Changing a nanobody against Enterocin A Immunity

The target was Enterocin A Immunity, from Lactococcus.

Target sequence: MFKSKKNDEKKVEILNSIDKLLHQDVELTIDEKEILLKYKERIQNSKNIEFELIHLRNALLPFVISSKLSEPTLNFYKKIRCAVNTNCCR

Starting nanobody, numbered sequentially along the chain: QVQLVESGGGLVQAGGSLRLSCAASGRTEEIDAMGWFRQAPGKERDIVAAISIYDGFPYYADSVKGRFTISRDNAKNTVYLQMNSLKPEDTAVYYCNALEEDPNSSKLKKSWGQGTQVTVSS

Structure prediction before any mutation:
């Protein structure tokens, strides 16, 4: 009940963040666009987004560690890392 | 800061195996991911493998899938790269890397080891 309500709020926030990235002025790489579009659709259609967020983070990870993400997408990565689990600063 | 120390490199015949280790020390609780990169002479440093510290999920470059395995020993703050079925084209300096969050600025910071040479002879 509380978990479901929090999950719905998280879903809306994440989808809005993805839309903001897709419409940003900074040019996204082809890989960034493909990943963001794929997980926008999957998150939109999911009742429990936790697995989708974990998979999205994992899909972005190789580009983060290789310094191949735009700055806005890198900031989004940091945000979803903490949203998936409260361990991000522990 | 995080300090990284690689070990396990060396000379091996093609078809052989090596296991690289990367021991992390310092503020290891801030590490988000660790990985291995390699640089052959005259080439850029390329990603080989990475592992998410949170859930242990691995990433592998296409050229090493099925031959290399990245793993973590949580008790030792150490990441391993098991390299099997080695080929001469795997010859490179292998670097450990850690991605960490700076608690003061919320920036992601990367730390690098000194590198360890892997040479695969035919």
């Amino acid at each position: 009940m509380f978990k479901s309500k929090k999950n719905d709020e998280k879903k809306v926030e994440i989808l809005n963040s993805i839309d903001k990235l897709l419409h940003q002025d900074v040019e996204l790489t082809i890989d960034e666009k493909e990943i963001l579009l794929k997980y926008k659709e999957r998150i939109q259609n999911s009742k429990n987004i936790e697995f989708e967020l974990i998979h999205l983070r994992n899909a972005l990870l190789p580009f983060v560690i290789s310094s191949k993400l735009s700055e806005p997408t890198l900031n989004f990565y940091k945000k979803i890392r903490c949203a998936v689990n409260t361990n991000c600063c522990r | 800061q995080v300090q990284l120390v690689e070990s396990g490199g060396g000379l091996v015949q093609a078809g052989g195996s090596l296991r690289l280790s990367c021991a992390a020390s310092g503020r290891t609780e801030e590490i988000d991911a660790m990985g291995w990169f390699r640089q052959a002479p005259g080439k850029e440093r390329d990603i080989v493998a990475a592992i998410s510290i949170y859930d242990g999920f691995p990433y592998y470059a296409d050229s090493v899938k099925g031959r290399f395995t990245i793993s973590r020993d949580n008790a030792k703050n150490t990441v391993y790269l098991q390299m099997n079925s080695l080929k001469p084209e795997d010859t490179a300096v292998y670097y450990c890397n850690a991605l960490e969050e700076d608690p003061n600025s919320s920036k992601l910071k990367k730390s690098w080891g000194q590198g360890t040479q892997v040479t695969v002879s035919s």

All the structures and binding outcomes here were predicted by computation, and none was measured in an experiment.

The first design changed the binder's Asp32 to Gln in CDR1 and Ser52 to Leu in CDR2. Against the target, it was predicted to perform about on par with the starting nanobody, our baseline. Asp32 had made a hydrogen bond to target Tyr77 and a salt bridge to target Arg81. The neutral glutamine lost both, though it still lay against Arg81 and hydrogen-bonded to it. Leu52 added packing against target Arg57 and Leu61, so gains and losses may have cancelled. Neither change was kept.

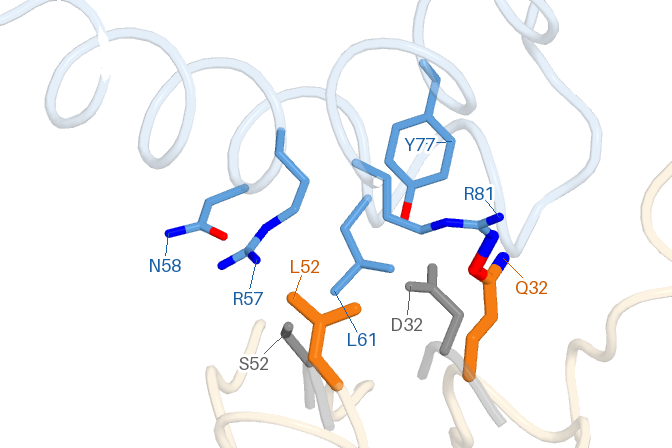
Asp32 to Gln and Ser52 to Leu near target Arg57, Leu61, Tyr77 and Arg81, with old side chains gray, new ones orange and target residues blue. Only one of the repeated predictions is pictured each time, with dashes for its possible hydrogen bonds; the discussion ignores those that don't recur across predictions.

The next design changed Pro58 to Thr in CDR2 and Asn104 to Glu in CDR3. Against the baseline, it won on predicted affinity. Neither position had a consistent contact with the target before or after, so the contacts did not explain the gain. Both changes went into the new baseline.

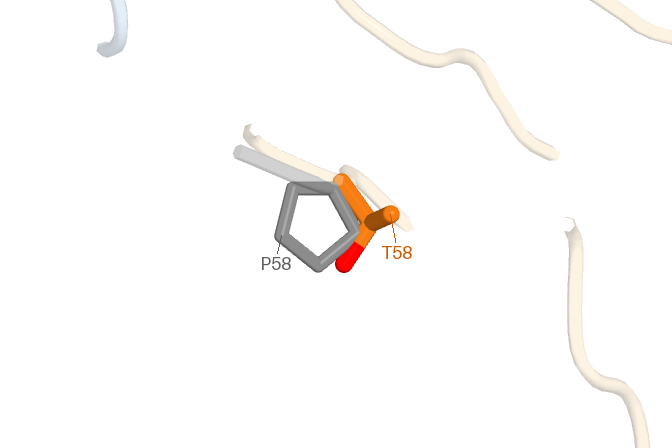
Pro58 to Thr on the binder, with no target residue near enough to be drawn.

Then came Tyr59 to Glu in CDR2 and Ser106 to Asp in CDR3. Benchmarked against the baseline, this design ranked far lower for predicted binding. Tyr59 had rested on target Pro62, while Ser106 had only grazed target Lys78. The variant could not be placed reliably on the target. A charged carboxylate is plausibly a poor substitute for a ring lying against proline, though either change could have contributed.

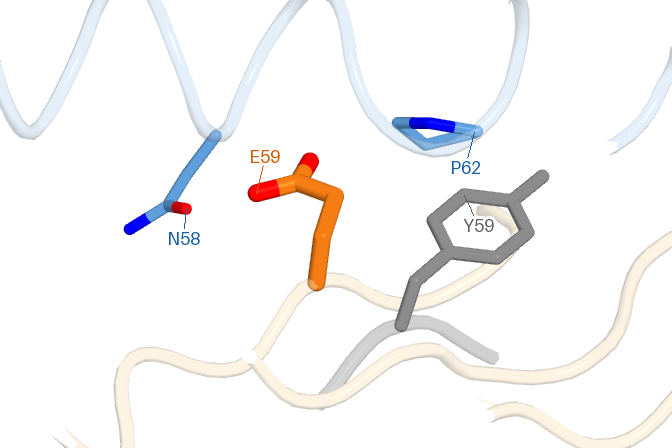
Tyr59 to Glu beside target Asn58 and Pro62.

Within CDR2, Tyr54 to Ser was paired with Phe57 to Ala. Versus the baseline, the pair was predicted to bind far worse. Tyr54 had lain against target Arg81 and Asn85, whereas serine made only a backbone hydrogen bond to Asn85. Position 57 switched from target Asn58 to target Arg57. Some new contacts appeared elsewhere, but the binder's Asp32 and Leu108 both lost theirs with target Tyr77. Removing two rings may have shifted how the whole nanobody sat.

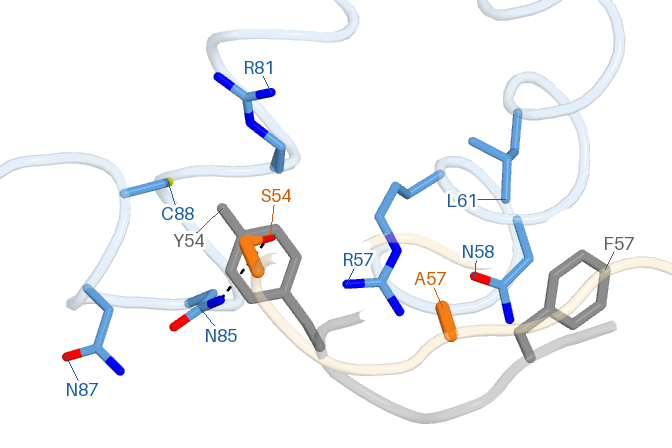
Tyr54 to Ser and Phe57 to Ala among target Arg57, Asn58, Arg81 and Asn85.

Another design changed Phe57 to Tyr and, in CDR3, Lys110 to Asn. It was predicted to perform better against the target and became the baseline. Tyr57 kept the ring against target Asn58 and also reached target Leu61. Asn110 preserved the lysine's hydrogen bond to target Ser67 and replaced its packing against target Ile65 with a hydrogen bond to that residue's backbone. A short amide may suit this helix end better than a long, flexible cation, but the two changes shared the credit.

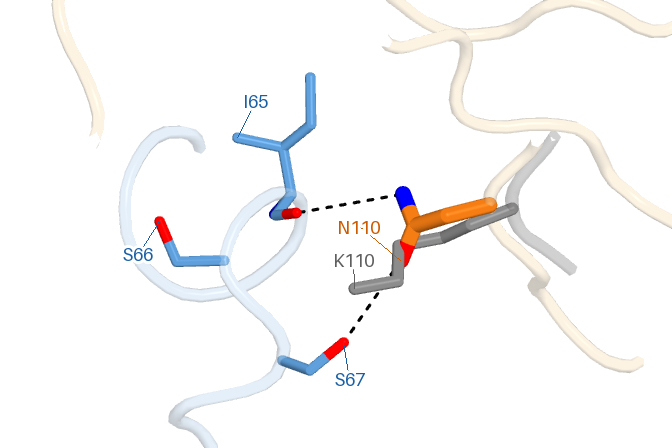
Lys110 to Asn beside target Ile65, Ser66 and Ser67.

Gly35 to Asn in CDR1 came next, with Tyr57 to Asn. Against the baseline, the design lost heavily on predicted affinity. No dependable bound arrangement emerged. Gly35 had sat at the edge of target Ile65, perhaps with little room for a side chain, and the other change removed the ring that had covered target Asn58 and Leu61.

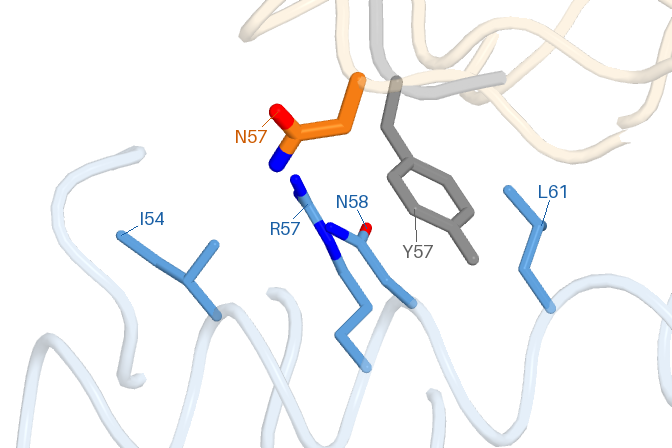
Tyr57 to Asn near target Ile54, Arg57, Asn58 and Leu61.

The following design combined Tyr57 to Gly with Leu108 to Phe in CDR3. It ranked below the baseline for computed binding. Glycine scarcely reached target Asn58 and Leu61. Leu108 had nestled among target Leu74, Tyr77 and Lys78, and phenylalanine exchanged the Tyr77 contact for one with target Val64. The missing ring at 57 was a likely cost, although the altered fit at 108 may also have mattered.

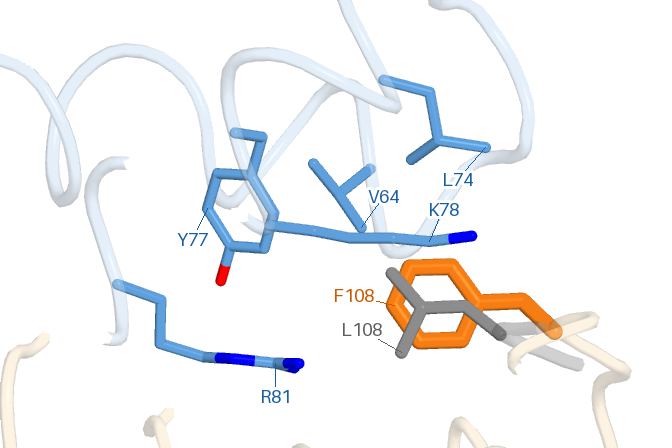
Leu108 to Phe among target Val64, Leu74, Tyr77 and Lys78.

Tyr57 to Ala was then tried with Lys107 to Arg in CDR3. Versus the baseline, this design was expected to bind worse. Alanine still touched target Asn58 but lost Leu61, and the binder's Tyr54 came away from target Cys88. Position 107 stayed positive and only brushed target Lys78 either way, which made the lost tyrosine the likelier cause.

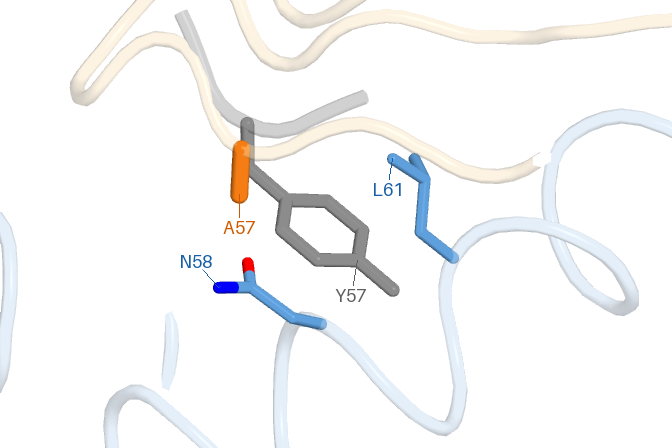
Tyr57 to Ala beside target Asn58 and Leu61.

Two CDR3 changes followed, Asn97 to Glu and Leu108 to Val. Against the target, the variant was modelled as performing worse than the baseline. Glu97 remained against target Ile65, putting a charge beside a hydrophobic side chain. The shorter valine kept target Lys78 but no longer reached Leu74 or Tyr77. Either the charge or the thinner packing could have been responsible.

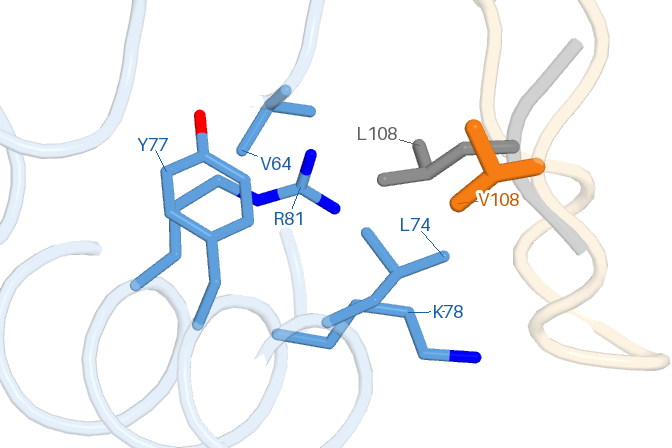
Leu108 to Val near target Leu74, Tyr77 and Lys78.

Next, Tyr57 to Val accompanied Asn110 to Gly. On predicted affinity, this design lost to the baseline by a wide margin. Its position on the target was too uncertain to read contacts from. Glycine had no amide to offer target Ser67 or the Ile65 backbone, and valine had no flat ring for target Asn58 and Leu61, so two separate patches were probably weakened together.

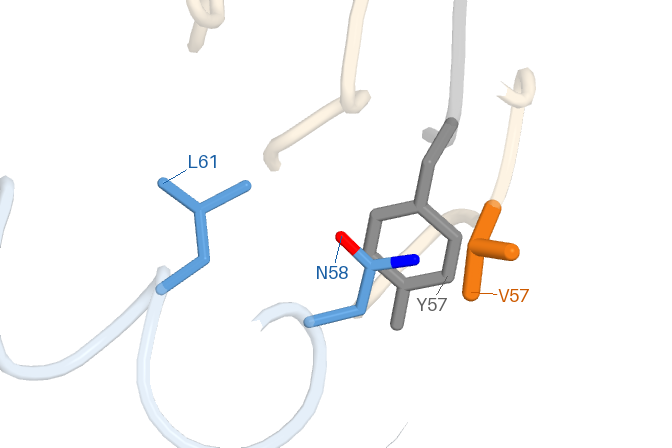
Tyr57 to Val beside target Asn58 and Leu61.

A further design changed Tyr59 to Leu and Leu108 to Phe. Benchmarked against the baseline, it ranked far lower for modelled binding. Locally, both residues gained neighbours: Leu59 touched target Leu61 as well as Pro62, and Phe108 added target Val64 to the leucine's partners. However, target Ile65 lost both its packing with the binder's Asn97 and its backbone hydrogen bond with the binder's Asn110. The new shapes may have gained their contacts at the expense of the fit nearby.

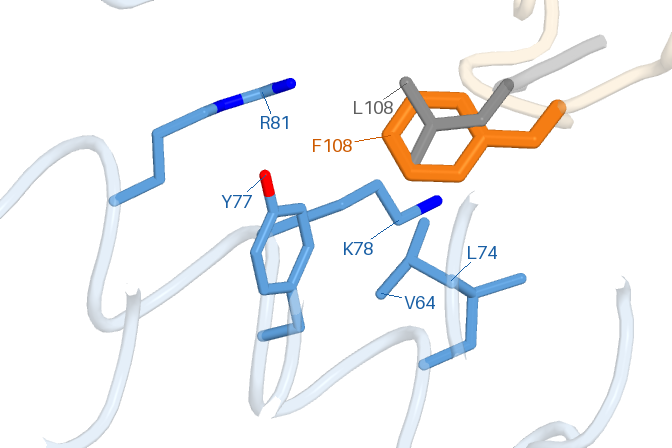
Leu108 to Phe with target Val64, Leu74, Tyr77, Lys78 and Arg81.

Back in CDR2, Tyr54 to Glu was combined with Tyr57 to Leu. The design was predicted to bind far worse than the baseline. Glu54 gave up the tyrosine's contacts with target Arg81 and Cys88 for a salt bridge to target Arg57 and a hydrogen bond to target Asn85. Leu57 touched target Ile54 and Asn58 but missed Leu61. The new polar bonds apparently could not make up for what was removed.

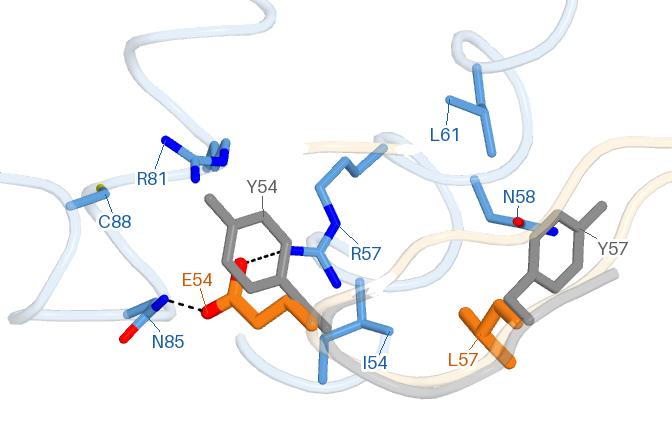
Tyr54 to Glu and Tyr57 to Leu among target Ile54, Arg57, Asn58, Leu61 and Asn85.

Ala33 to Lys in CDR1 came with Ser106 to Leu. Against the target, this design was computed to perform far worse than the baseline. Ala33 had sat just within reach of target Leu61 and Ile65, and Ser106 had made a backbone hydrogen bond to target Lys78. The variant gave no trustworthy complex, so crowding of that hydrophobic patch by a long, charged lysine remained only a possible explanation.

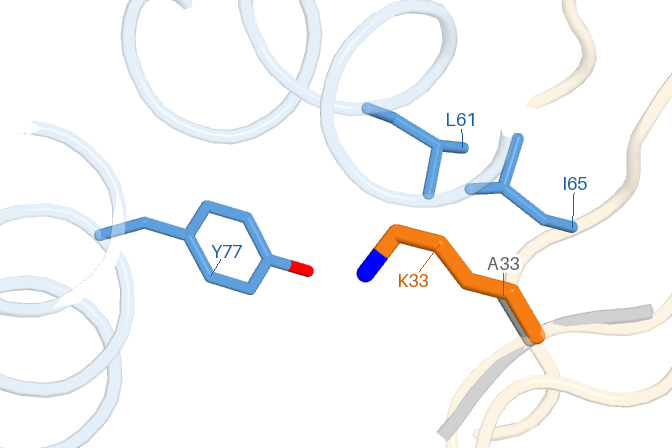
Ala33 to Lys, laid onto the earlier design's pose, near target Leu61, Ile65 and Tyr77.

Met34 to Ser in CDR1 was then paired with Tyr57 to Val. Against the baseline, the design lost badly on predicted affinity. Position 34 only skimmed target Ile65 before and after, while Val57 kept target Asn58 and lost Leu61. Farther away, the binder's Asp32 and Leu108 lost contacts with target Tyr77, and its Asn110 lost the bond to the Ile65 backbone. Methionine at this position usually supports a nanobody's core, so a loosened fold may have compounded the loss of the ring.

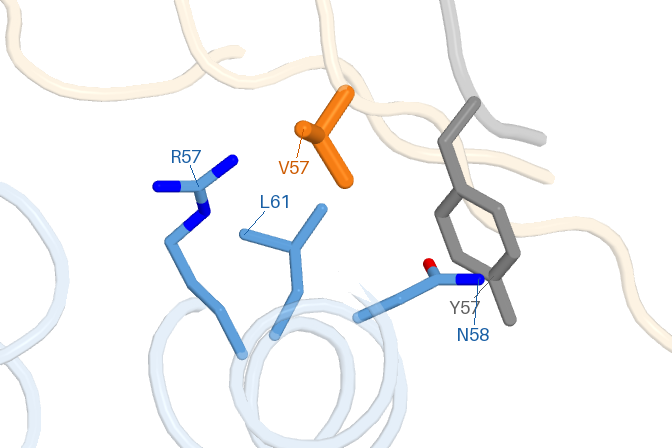
Tyr57 to Val near target Arg57, Asn58 and Leu61.

Another CDR2 design changed Tyr54 to Asp and Tyr59 to Arg. It ranked far below the baseline for predicted binding. One ring had lain against target Arg81 and Cys88, the other against target Pro62, and with charges in their place no reliable binding position was found. This fitted a need for the ring at 59, though without isolating it.

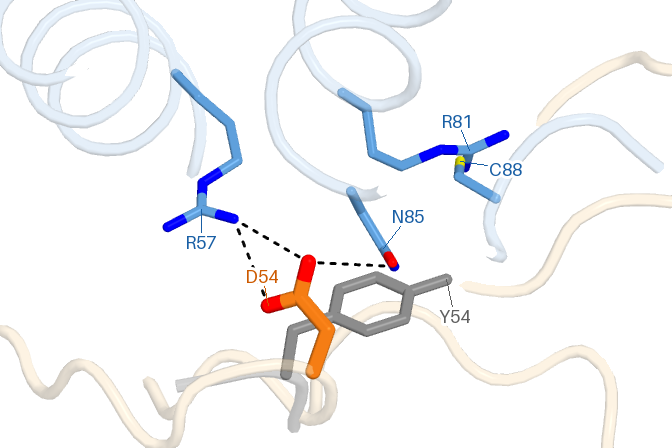
Tyr54 to Asp near target Arg57, Arg81, Asn85 and Cys88.

The neighbouring changes Tyr54 to Ser and Asp55 to Thr followed. Versus the baseline, they were predicted to bind about equally well, and they were not kept. Serine lost the packing against target Arg81 and Cys88. Thr55 traded a salt bridge with target Arg57 for a hydrogen bond to target Asn58, while the binder's Asp32 picked up Arg57, perhaps in compensation. This suggested that the earlier large drop with Tyr54 to Ser owed more to its partner, Phe57 to Ala.

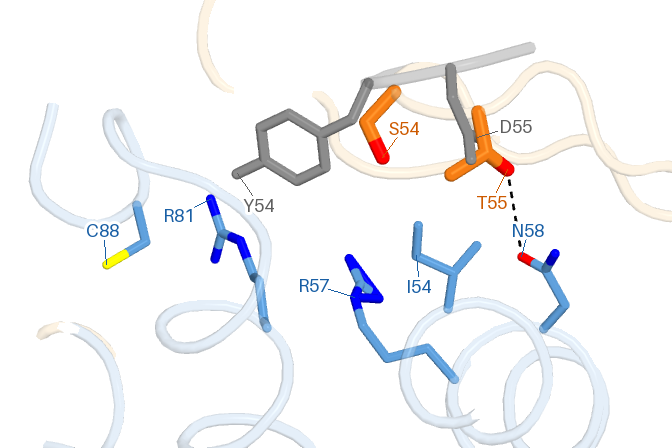
Tyr54 to Ser and Asp55 to Thr near target Arg57, Asn58, Arg81 and Cys88.

Then Glu30 to Trp in CDR1 was combined with Ser52 to Asn. Against the target, this design was predicted to perform better, and it became the baseline. Glu30 had made no lasting contact, whereas tryptophan lay against target Arg90, a pairing in which a broad aromatic face can favor a cation. Asn52 only grazed target Arg57 and Leu61. The binder's Ala50 also gained target Leu61, and its Tyr54 gained target Asn87. Trp30 offered the more visible explanation, but neither change was tested alone.

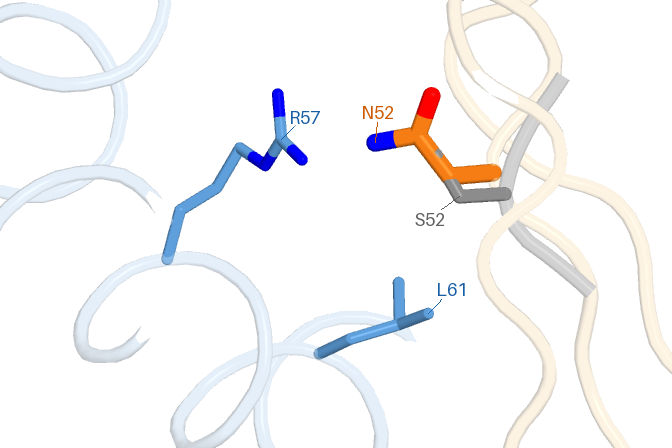
Ser52 to Asn beside target Arg57 and Leu61.

Glu29 to Trp in CDR1 was tried with Asp55 to Gln. Against the baseline, the design lost on computed affinity. Glu29 had made a backbone hydrogen bond to target Arg90, and Asp55 a salt bridge to target Arg57, but neither replacement held a stable contact. The binder's Tyr54 also left target Asn87 and Cys88, and its Asp32 lost the bond to target Tyr77. Since Asp55 had been replaced before without a clear penalty, the combined losses were the likelier cause.

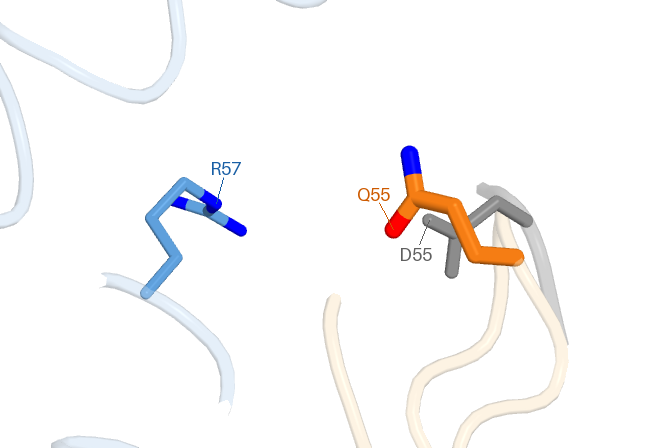
Asp55 to Gln beside target Arg57.

Ala33 to Ser was paired with Tyr54 to Ala. Benchmarked against the baseline, this design ranked about equally for predicted binding and was not kept. Serine, like alanine, only brushed target Leu61 and Ile65. Ala54 lost the packing against target Asn85, Asn87 and Cys88 and a hydrogen bond to target Arg90, while the binder's Asp32 gained packing against target Tyr77. Tyr54 apparently contributed less than its contacts suggested.

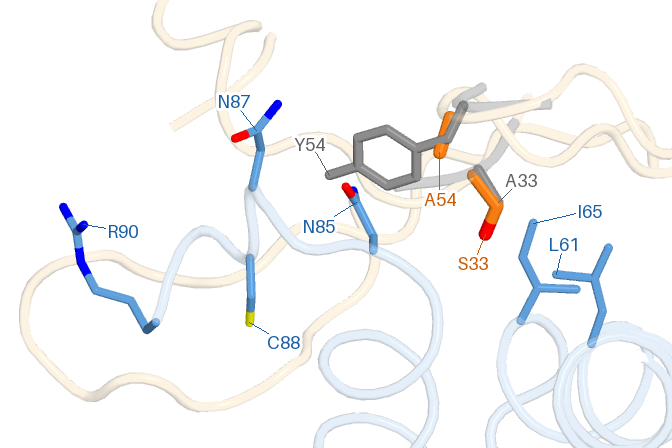
Tyr54 to Ala and Ala33 to Ser with target Leu61, Ile65, Asn85, Asn87, Cys88 and Arg90.

The best design overall carried Glu30 to Trp, Ser52 to Asn, Phe57 to Tyr, Pro58 to Thr, Asn104 to Glu and Lys110 to Asn. It ranked far above the starting nanobody for predicted binding, and its interface was modelled with confidence.

Final sequence: QVQLVESGGGLVQAGGSLRLSCAASGRTEWIDAMGWFRQAPGKERDIVAAINIYDGYTYYADSVKGRFTISRDNAKNTVYLQMNSLKPEDTAVYYCNALEEDPESSKLKNSWGQGTQVTVSS

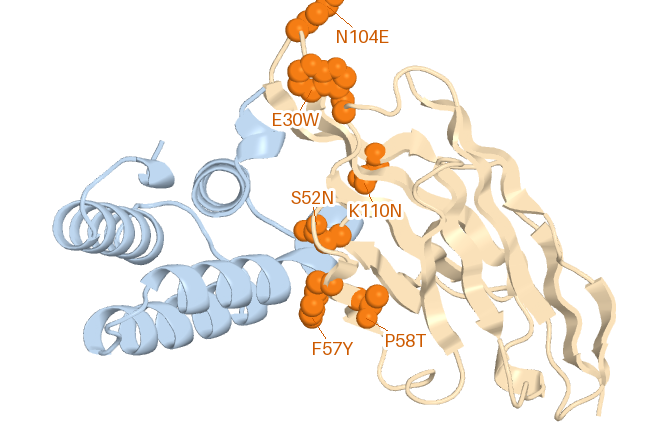
The whole final complex, with the target pale blue, the binder pale orange and the side chains that differ from the start as orange spheres.

So what did this target want from a binder? Changes always came in pairs, so the lessons for single positions were inferences. Most consistently, the predictions favored aromatic rings at binder positions 57 and 59, with tyrosines covering target Asn58, Leu61 and Pro62. They also favored leucine at 108 against target Leu74, Tyr77 and Lys78, and asparagine at 110 to bond with target Ser67 and the Ile65 backbone. Tryptophan at 30 against target Arg90 accompanied a gain, as did Asn52, Thr58 and Glu104 with little or no direct contact.

The binder's Phe37, Ile47, Ala50 and Leu99, never varied, supplied hydrophobic packing along the target stretch from Leu61 to Ser66. Its acidic Asp32 and Glu101 paired with target Arg81, and Asp55 with target Arg57, although some neutral polar replacements at 32 and 55 were tolerated, as were small residues at 54.

The predictions went against designs that removed the ring at 57 or 59, resized Leu108, or stripped the side chain from 110. They also disfavored those that put extra bulk or charge at 33, 35 or 97, next to target Ile65. Added contacts alone were no guarantee of better predicted binding.